Mutating a nanobody against a DNA-binding helix-turn-helix protein

Target: MPKMTLRALRTNYNLSAKEVADKLNIHQQTLLKYEHDSSKIPMDLLDKLARLYNVEKDFIFLGKKYELNHNLGEV

Starting nanobody, numbered sequentially along the chain: QVQLQESGGGLVQAGGSLRLSCAASGGTFRLKTMAWFRQAPGKAREFAAGILIGFGYTDYEDSVKGRFTISRDNAKNTMYLQMNSLKPEDTAVYYCAARDGIFLYFRRLIYKIDYWGKGTQVTVSS

Computed backbone of the complex, before any changes:
Amino acid sequence: MPKMTLRALRTNYNLSAKEVADKLNIHQQTLLKYEHDSSKIPMDLLDKLARLYNVEKDFIFLGKKYELNHNLGEV
Amino acid sequence: QVQLQESGGGLVQAGGSLRLSCAASGGTFRLKTMAWFRQAPGKAREFAAGILIGFGYTDYEDSVKGRFTISRDNAKNTMYLQMNSLKPEDTAVYYCAARDGIFLYFRRLIYKIDYWGKGTQVTVSS
Repeated sequence: MPKMTLRALRTNYNLSAKEVADKLNIHQQTLLKYEHDSSKIPMDLLDKLARLYNVEKDFIFLGKKYELNHNLGEV
Repeated sequence: QVQLQESGGGLVQAGGSLRLSCAASGGTFRLKTMAWFRQAPGKAREFAAGILIGFGYTDYEDSVKGRFTISRDNAKNTMYLQMNSLKPEDTAVYYCAARDGIFLYFRRLIYKIDYWGKGTQVTVSS
């Protein structure tokens, strides 16, 4: 089952990092950090992002960007 | 209001080809999972092909893999199903389906569909 990165999910909805960060009341740099490496993303942040993007967490890639050879990645 | 309009069905001889179209209109921005389902007489509606909008991921029911190709024209908000090497068992009403958001478990997708088209009849004669 392919998985999608947090950055790919955001860009697929045409949302900027600032828009998502503002909606979640977090710093943009925090969002971008976890988009780059989601391996240690706090569970409450992951839950909020999954709800925002209307995607099940099962489909979200958790790891470093360079681990994505067979995932859907960024488009 | 989201509306799905199928076209391209008809009668074709075995071994022939058809191309189905599904035009989507009204509020389609969040429709990220689209699919074709089909229902033969006396049978349950079943998944045939699915696509994730924006990611290019597609998947197919085993009985149509290699013969059917799902695609999408984002500029026209239109999904296609190219059906080649048609067999009499492909005879069915084909339904366009769409879901708000992303869902990759296509075998369970029928339970997650938000919008259905009215269907278009495909009849394959021997």

All structures and binding effects here are computed predictions, not experimental measurements.

F55S+F103Y+L104I+Y105V was predicted to destabilize the complex relative to the starting nanobody. The mutant had no reliable pose. In the original, CDR2 residue F55 lay against target M4, A8, L9, N12, L72 and V75, while CDR3 residues 103 to 105 covered target F59 and its surroundings. Losing aromatic rings at 55 and 105 probably cost nonpolar contact, although no mutation could be blamed individually.

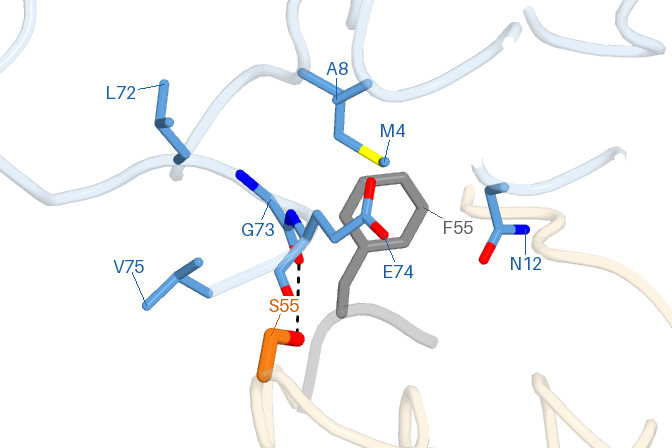
F55S near target M4, A8, N12 and V75, with the old side chain gray, the new one orange and target residues blue. These views use one predicted model apiece and draw its polar contacts as dashes; the discussion ignores those that don't recur across predictions.

I53V+Y57F+L104A+R108E was predicted to stabilize the complex greatly and became the current lead. In CDR2, V53 kept the backbone hydrogen bond to target N12, and F57 stayed on target P2, while both F57 and F55 left target L72. In CDR3, A104 still touched target P2 and F59 but no longer M1. Position 108 had no persistent contact with either charge. These mostly lost contacts did not explain the gain.

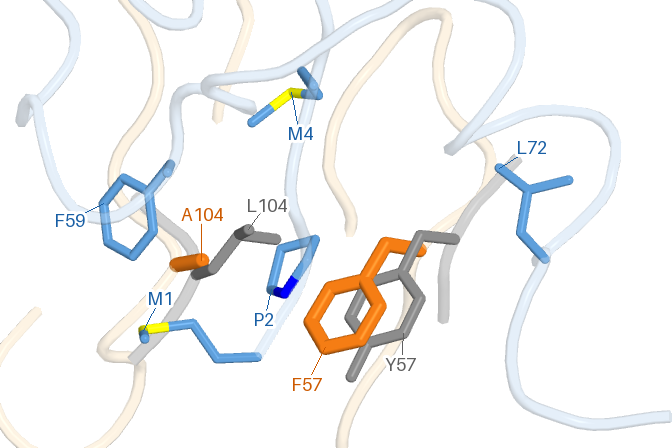
L104A and Y57F beside target M1, P2, F59 and L72.

For G54H+F57W+R99L+I102F, the prediction was strong destabilization, with no dependable pose. In the lead, I102 packed against target M4 and V55 and paired its backbone with that of target N54, while G54 only grazed target N12. Larger side chains at these positions may have lacked room.

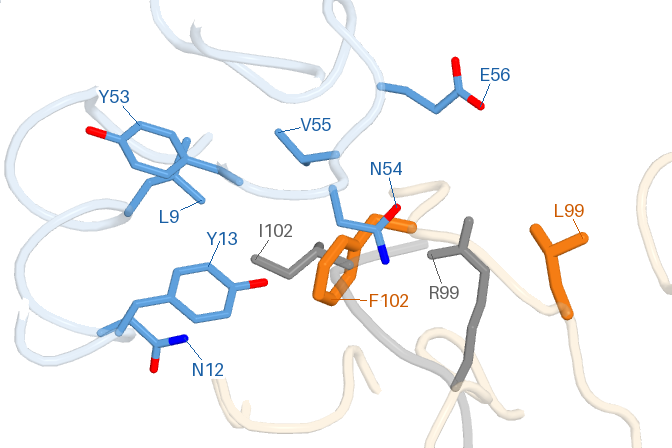
I102F and R99L near target Y13, N54 and V55.

K32R+F57Y+A104L+Y105H was predicted to destabilize the complex. R32, in CDR1, kept the hydrogen bond to the backbone of target N12 and added one to its side chain. Y57 and L104 recovered their contacts with target L72 and M1, respectively. H105, however, lost tyrosine's packing and hydrogen bond with target D58. The shorter histidine probably could not reach that carboxylate, a loss that may have outweighed the additions.

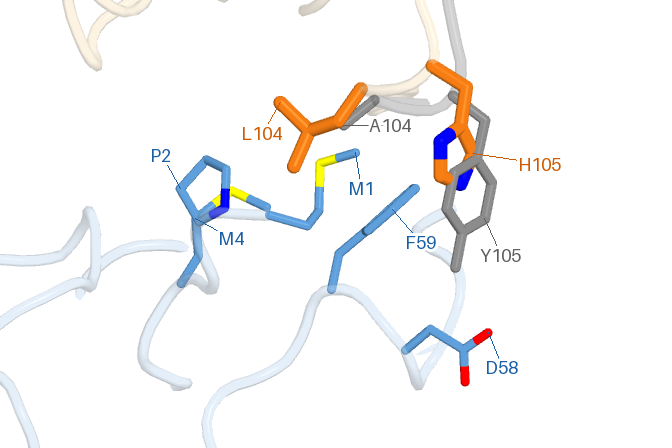
A104L and Y105H beside target M1, P2, D58 and F59.

K32D+R99H was predicted to destabilize the complex severely, and its placement was uncertain. The lead's K32 lay against target N12 and Y13 and hydrogen-bonded to the N12 backbone. Aspartate is short and cannot donate such a bond, which made it a plausible cause, though the change at 99, on the fringe of target N54, could also have contributed.

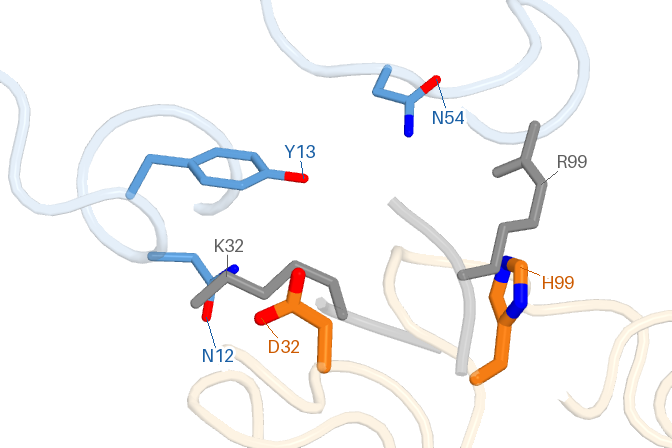
K32D and R99H near target N12, Y13 and N54.

With R30K+L52Y+F57E+I102V, the complex was predicted to be far less stable, and no trustworthy pose emerged. The lead's R30 rested on target Y13 and hydrogen-bonded to the backbone of the target's L52. Besides altering that residue, the mutant enlarged the nanobody's own L52, put a charge where F57 met nonpolar target P2, and shortened I102. Any of these could have hurt.

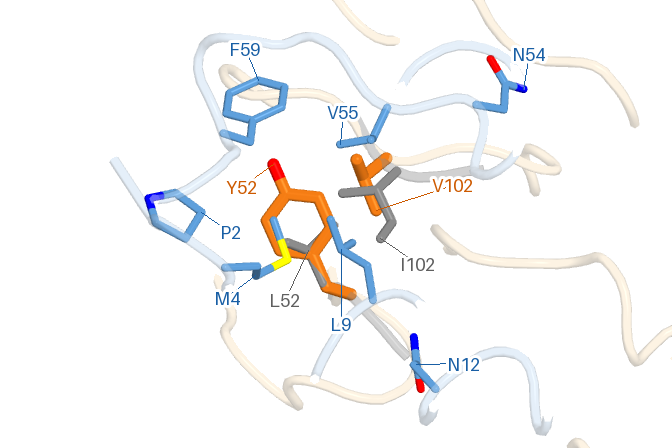
I102V and L52Y, overlaid on the lead's pose, near target P2, M4 and V55.

D100N+G101R was predicted to destabilize the complex sharply and gave no credible pose. D100, in CDR3, had hydrogen-bonded to target N54 through both backbone and side chain, and G101 had skimmed target Y13, Y53 and N54. Exchanging the carboxylate for an amide may have upset that bonding, or the long arginine may have crowded the loop.

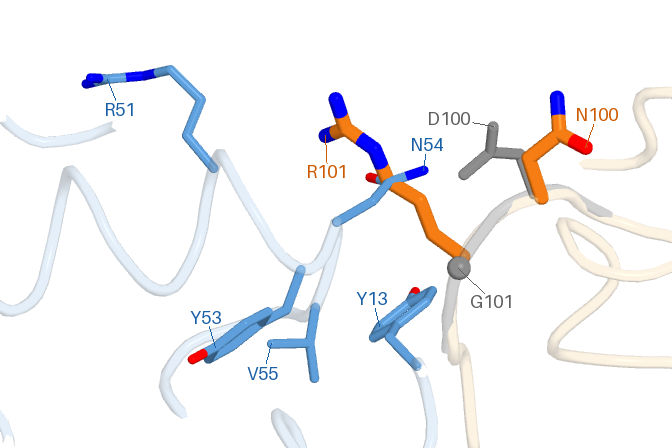
G101R and D100N, overlaid on the lead's pose, near target Y13, Y53 and N54.

F103T was predicted to stabilize the complex and was carried forward as the current lead. Phenylalanine had only packed against target E56, whereas threonine hydrogen-bonded to it. Nearby, nanobody K112 gained a salt bridge to E56, Y105 began packing on it, and I102 reached target Y13. A small hydroxyl-bearing residue appeared to suit this acidic spot, perhaps also by making room for the lysine.

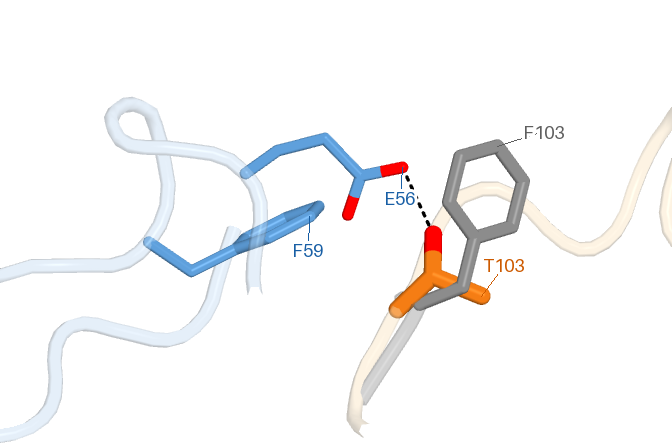
F103T beside target E56 and F59.

A large destabilization was predicted for R30V+K32L+G54P+F55L, which could not be placed with confidence. Valine and leucine could not make the side-chain hydrogen bonds that R30 and K32 had formed with the target backbone. Proline would also have constrained CDR2, just where F55 lost the ring that covered target M4, A8, L9 and N12.

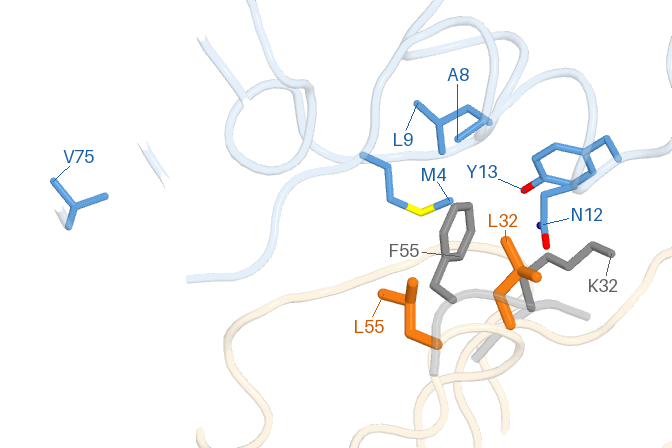
F55L and K32L near target M4, A8, N12 and Y13.

G101L was predicted to destabilize the complex strongly. Where glycine had made only glancing contact, leucine packed on target N54, V55 and E56, and the pose shifted. Nanobody L52 and F55 moved onto target F59, and R99 formed a salt bridge with target E56. Meanwhile R30 left target Y13, and R30 and K32 lost their hydrogen bonds to the target backbone. The new contacts apparently did not compensate for the displacement.

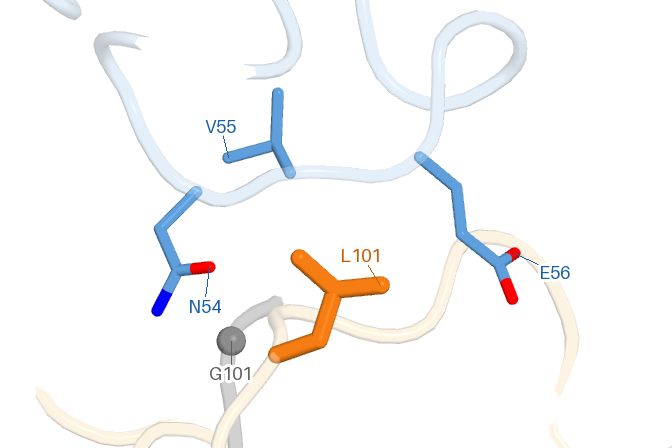
G101L beside target N54, V55 and E56, with the lead overlaid on the mutant's pose.

R30H+K32G was also predicted to leave the complex much less stable. H30 stayed on target Y13 without arginine's hydrogen bond, and G32 made no lasting contact. The losses spread: V53 and D100 gave up their backbone hydrogen bonds to target N12 and N54, respectively, and I102 left Y13. This suggested that the long CDR1 side chains helped seat the other loops.

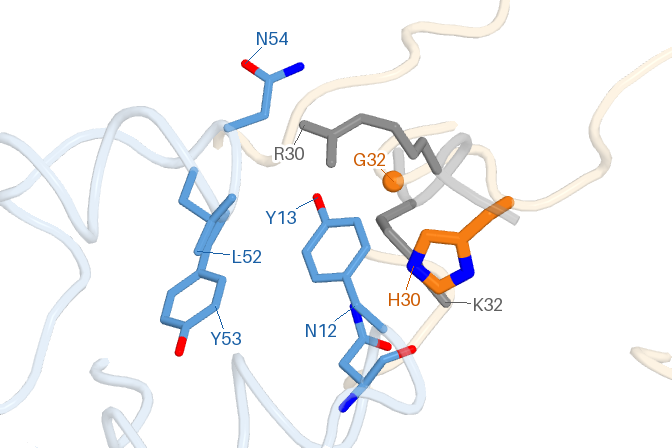
R30H and K32G near target N12, Y13, L52 and N54.

R30Y+F57Y+G101E+Y105V produced a large predicted destabilization and no reliable pose. In the lead, Y105 spanned target M1, E56, D58 and F59 and hydrogen-bonded to D58, which valine could not reproduce. Glutamate at 101 also brought negative charge toward an acidic target loop. Their effects could not be separated from those at 30 and 57.

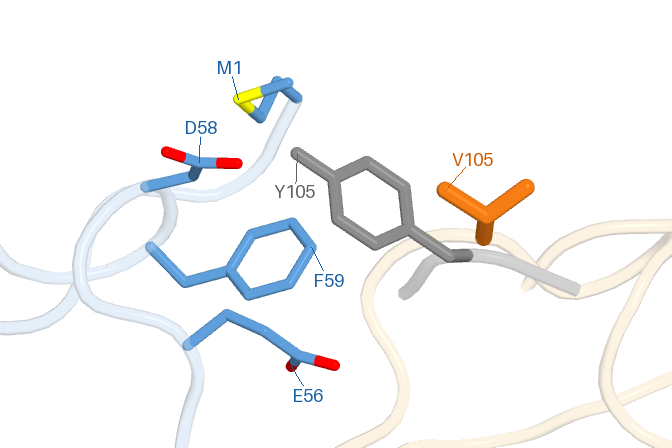
Y105V, overlaid on the lead's pose, near target M1, E56, D58 and F59.

D100A+G101L was predicted to destabilize the complex heavily, leaving the pose unresolved. Alanine removed the carboxylate that had bonded to target N54. Leucine alone had shifted the nanobody but still allowed a defined pose, so D100 probably helped hold CDR3 in place.

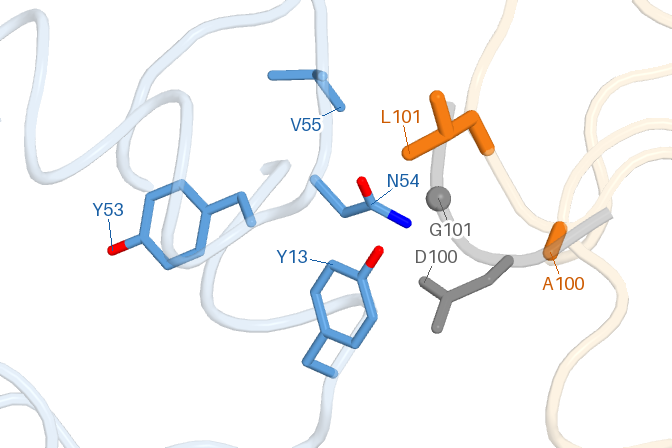
G101L and D100A near target Y13, Y53, N54 and V55.

For F55P+F57P+R99K+Y105F, predicted stability fell steeply, and no convincing pose was found. The prolines removed the CDR2 rings that covered target P2, M4, A8, L9 and N12, and may have distorted the loop. Phenylalanine at 105 also lacked a hydroxyl to offer target D58.

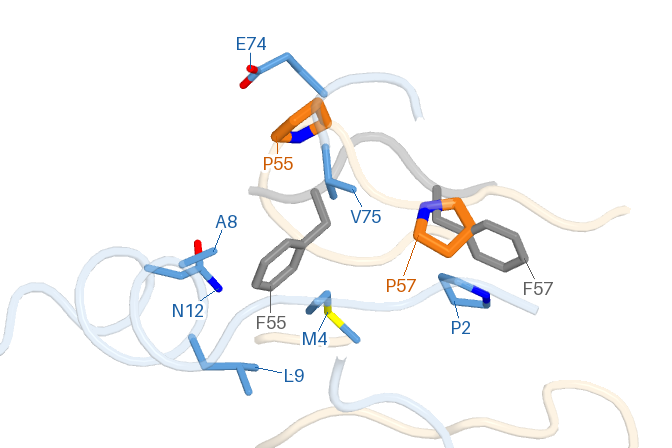
F55P and F57P, overlaid on the lead's pose, near target P2, M4, A8 and N12.

G50L was predicted to destabilize the complex greatly. Neither residue at this CDR2 position made sustained contact with the target. Nanobody F29 gained contact with target Y13 while I102 lost it, too little to explain the size of the effect. Leucine may have disturbed the packing that supports the loops.

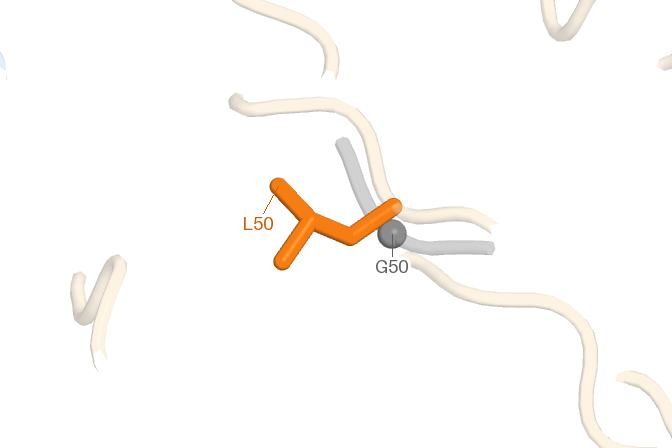
G50L, with no target residue close enough to be drawn.

R99G+G101L was predicted to stabilize the complex and replaced the current lead. G99 gave up arginine's faint contact with target N54, while L101 packed on N54 and E56. I102 gained a backbone hydrogen bond with E56, T103 added packing there, and nanobody L52 reached target M4. R30 lost its contacts with target Y13 and L52, and K32 stopped packing on N12. Because G101L alone had been strongly unfavorable in the same background, R99G made the difference, perhaps by giving the loop room or flexibility to accommodate leucine. R99G was not tested alone.

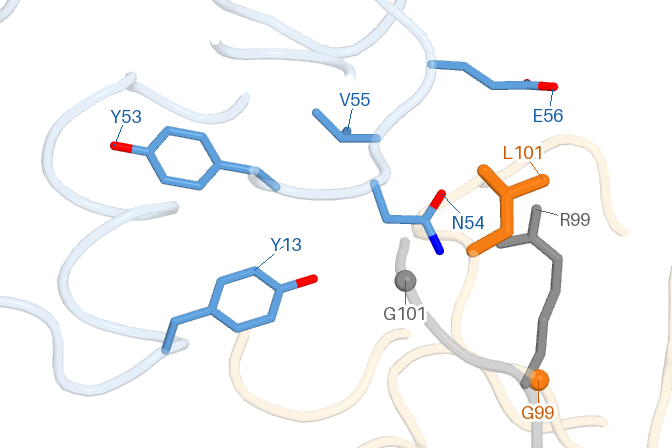
G101L and R99G near target Y13, N54, V55 and E56.

The best design overall carried I53V+Y57F+R99G+G101L+F103T+A104 in place of L104, together with R108E. It had a confidently modelled interface and was predicted to form a far more stable complex than the starting nanobody.

Final nanobody: QVQLQESGGGLVQAGGSLRLSCAASGGTFRLKTMAWFRQAPGKAREFAAGILVGFGFTDYEDSVKGRFTISRDNAKNTMYLQMNSLKPEDTAVYYCAAGDLITAYFRELIYKIDYWGKGTQVTVSS

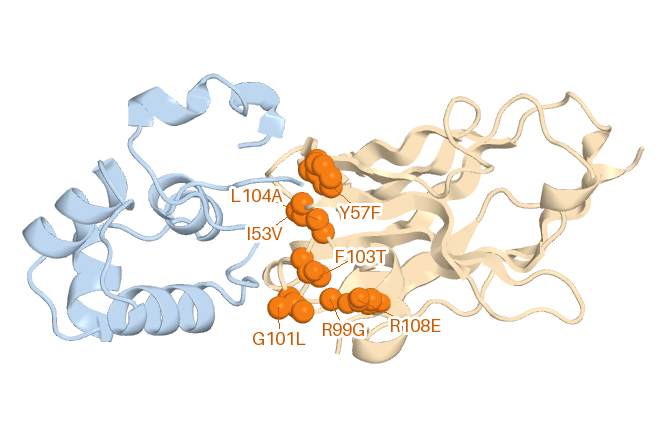
The whole final complex, with the target pale blue, the nanobody pale orange and side chains that differ from the start as orange spheres.

The predictions favored a binder whose CDR3 followed the target loop from N54 to F59. D100 hydrogen-bonded to target N54, and I102 paired its backbone with N54 and E56 while packing on M4 and V55. The acidic part of that loop suited hydrogen-bond donors and positive charge: T103 and K112 for target E56, and Y105 for D58, with its ring also covering M1 and F59. A small alanine at 104 sufficed against target P2 and F59.

Beside this, the favored designs kept aromatic rings in CDR2, with F55 over target M4, A8, L9 and N12 and F57 on P2, and a long lysine at 32 against target Y13. Every mutant that replaced K32, F55, D100, I102 or Y105 was predicted to be less stable, although each carried other mutations too. The clearest changes to avoid were leucine at 50 and leucine at 101 with R99 still present; at 101 it was favored only alongside glycine at 99.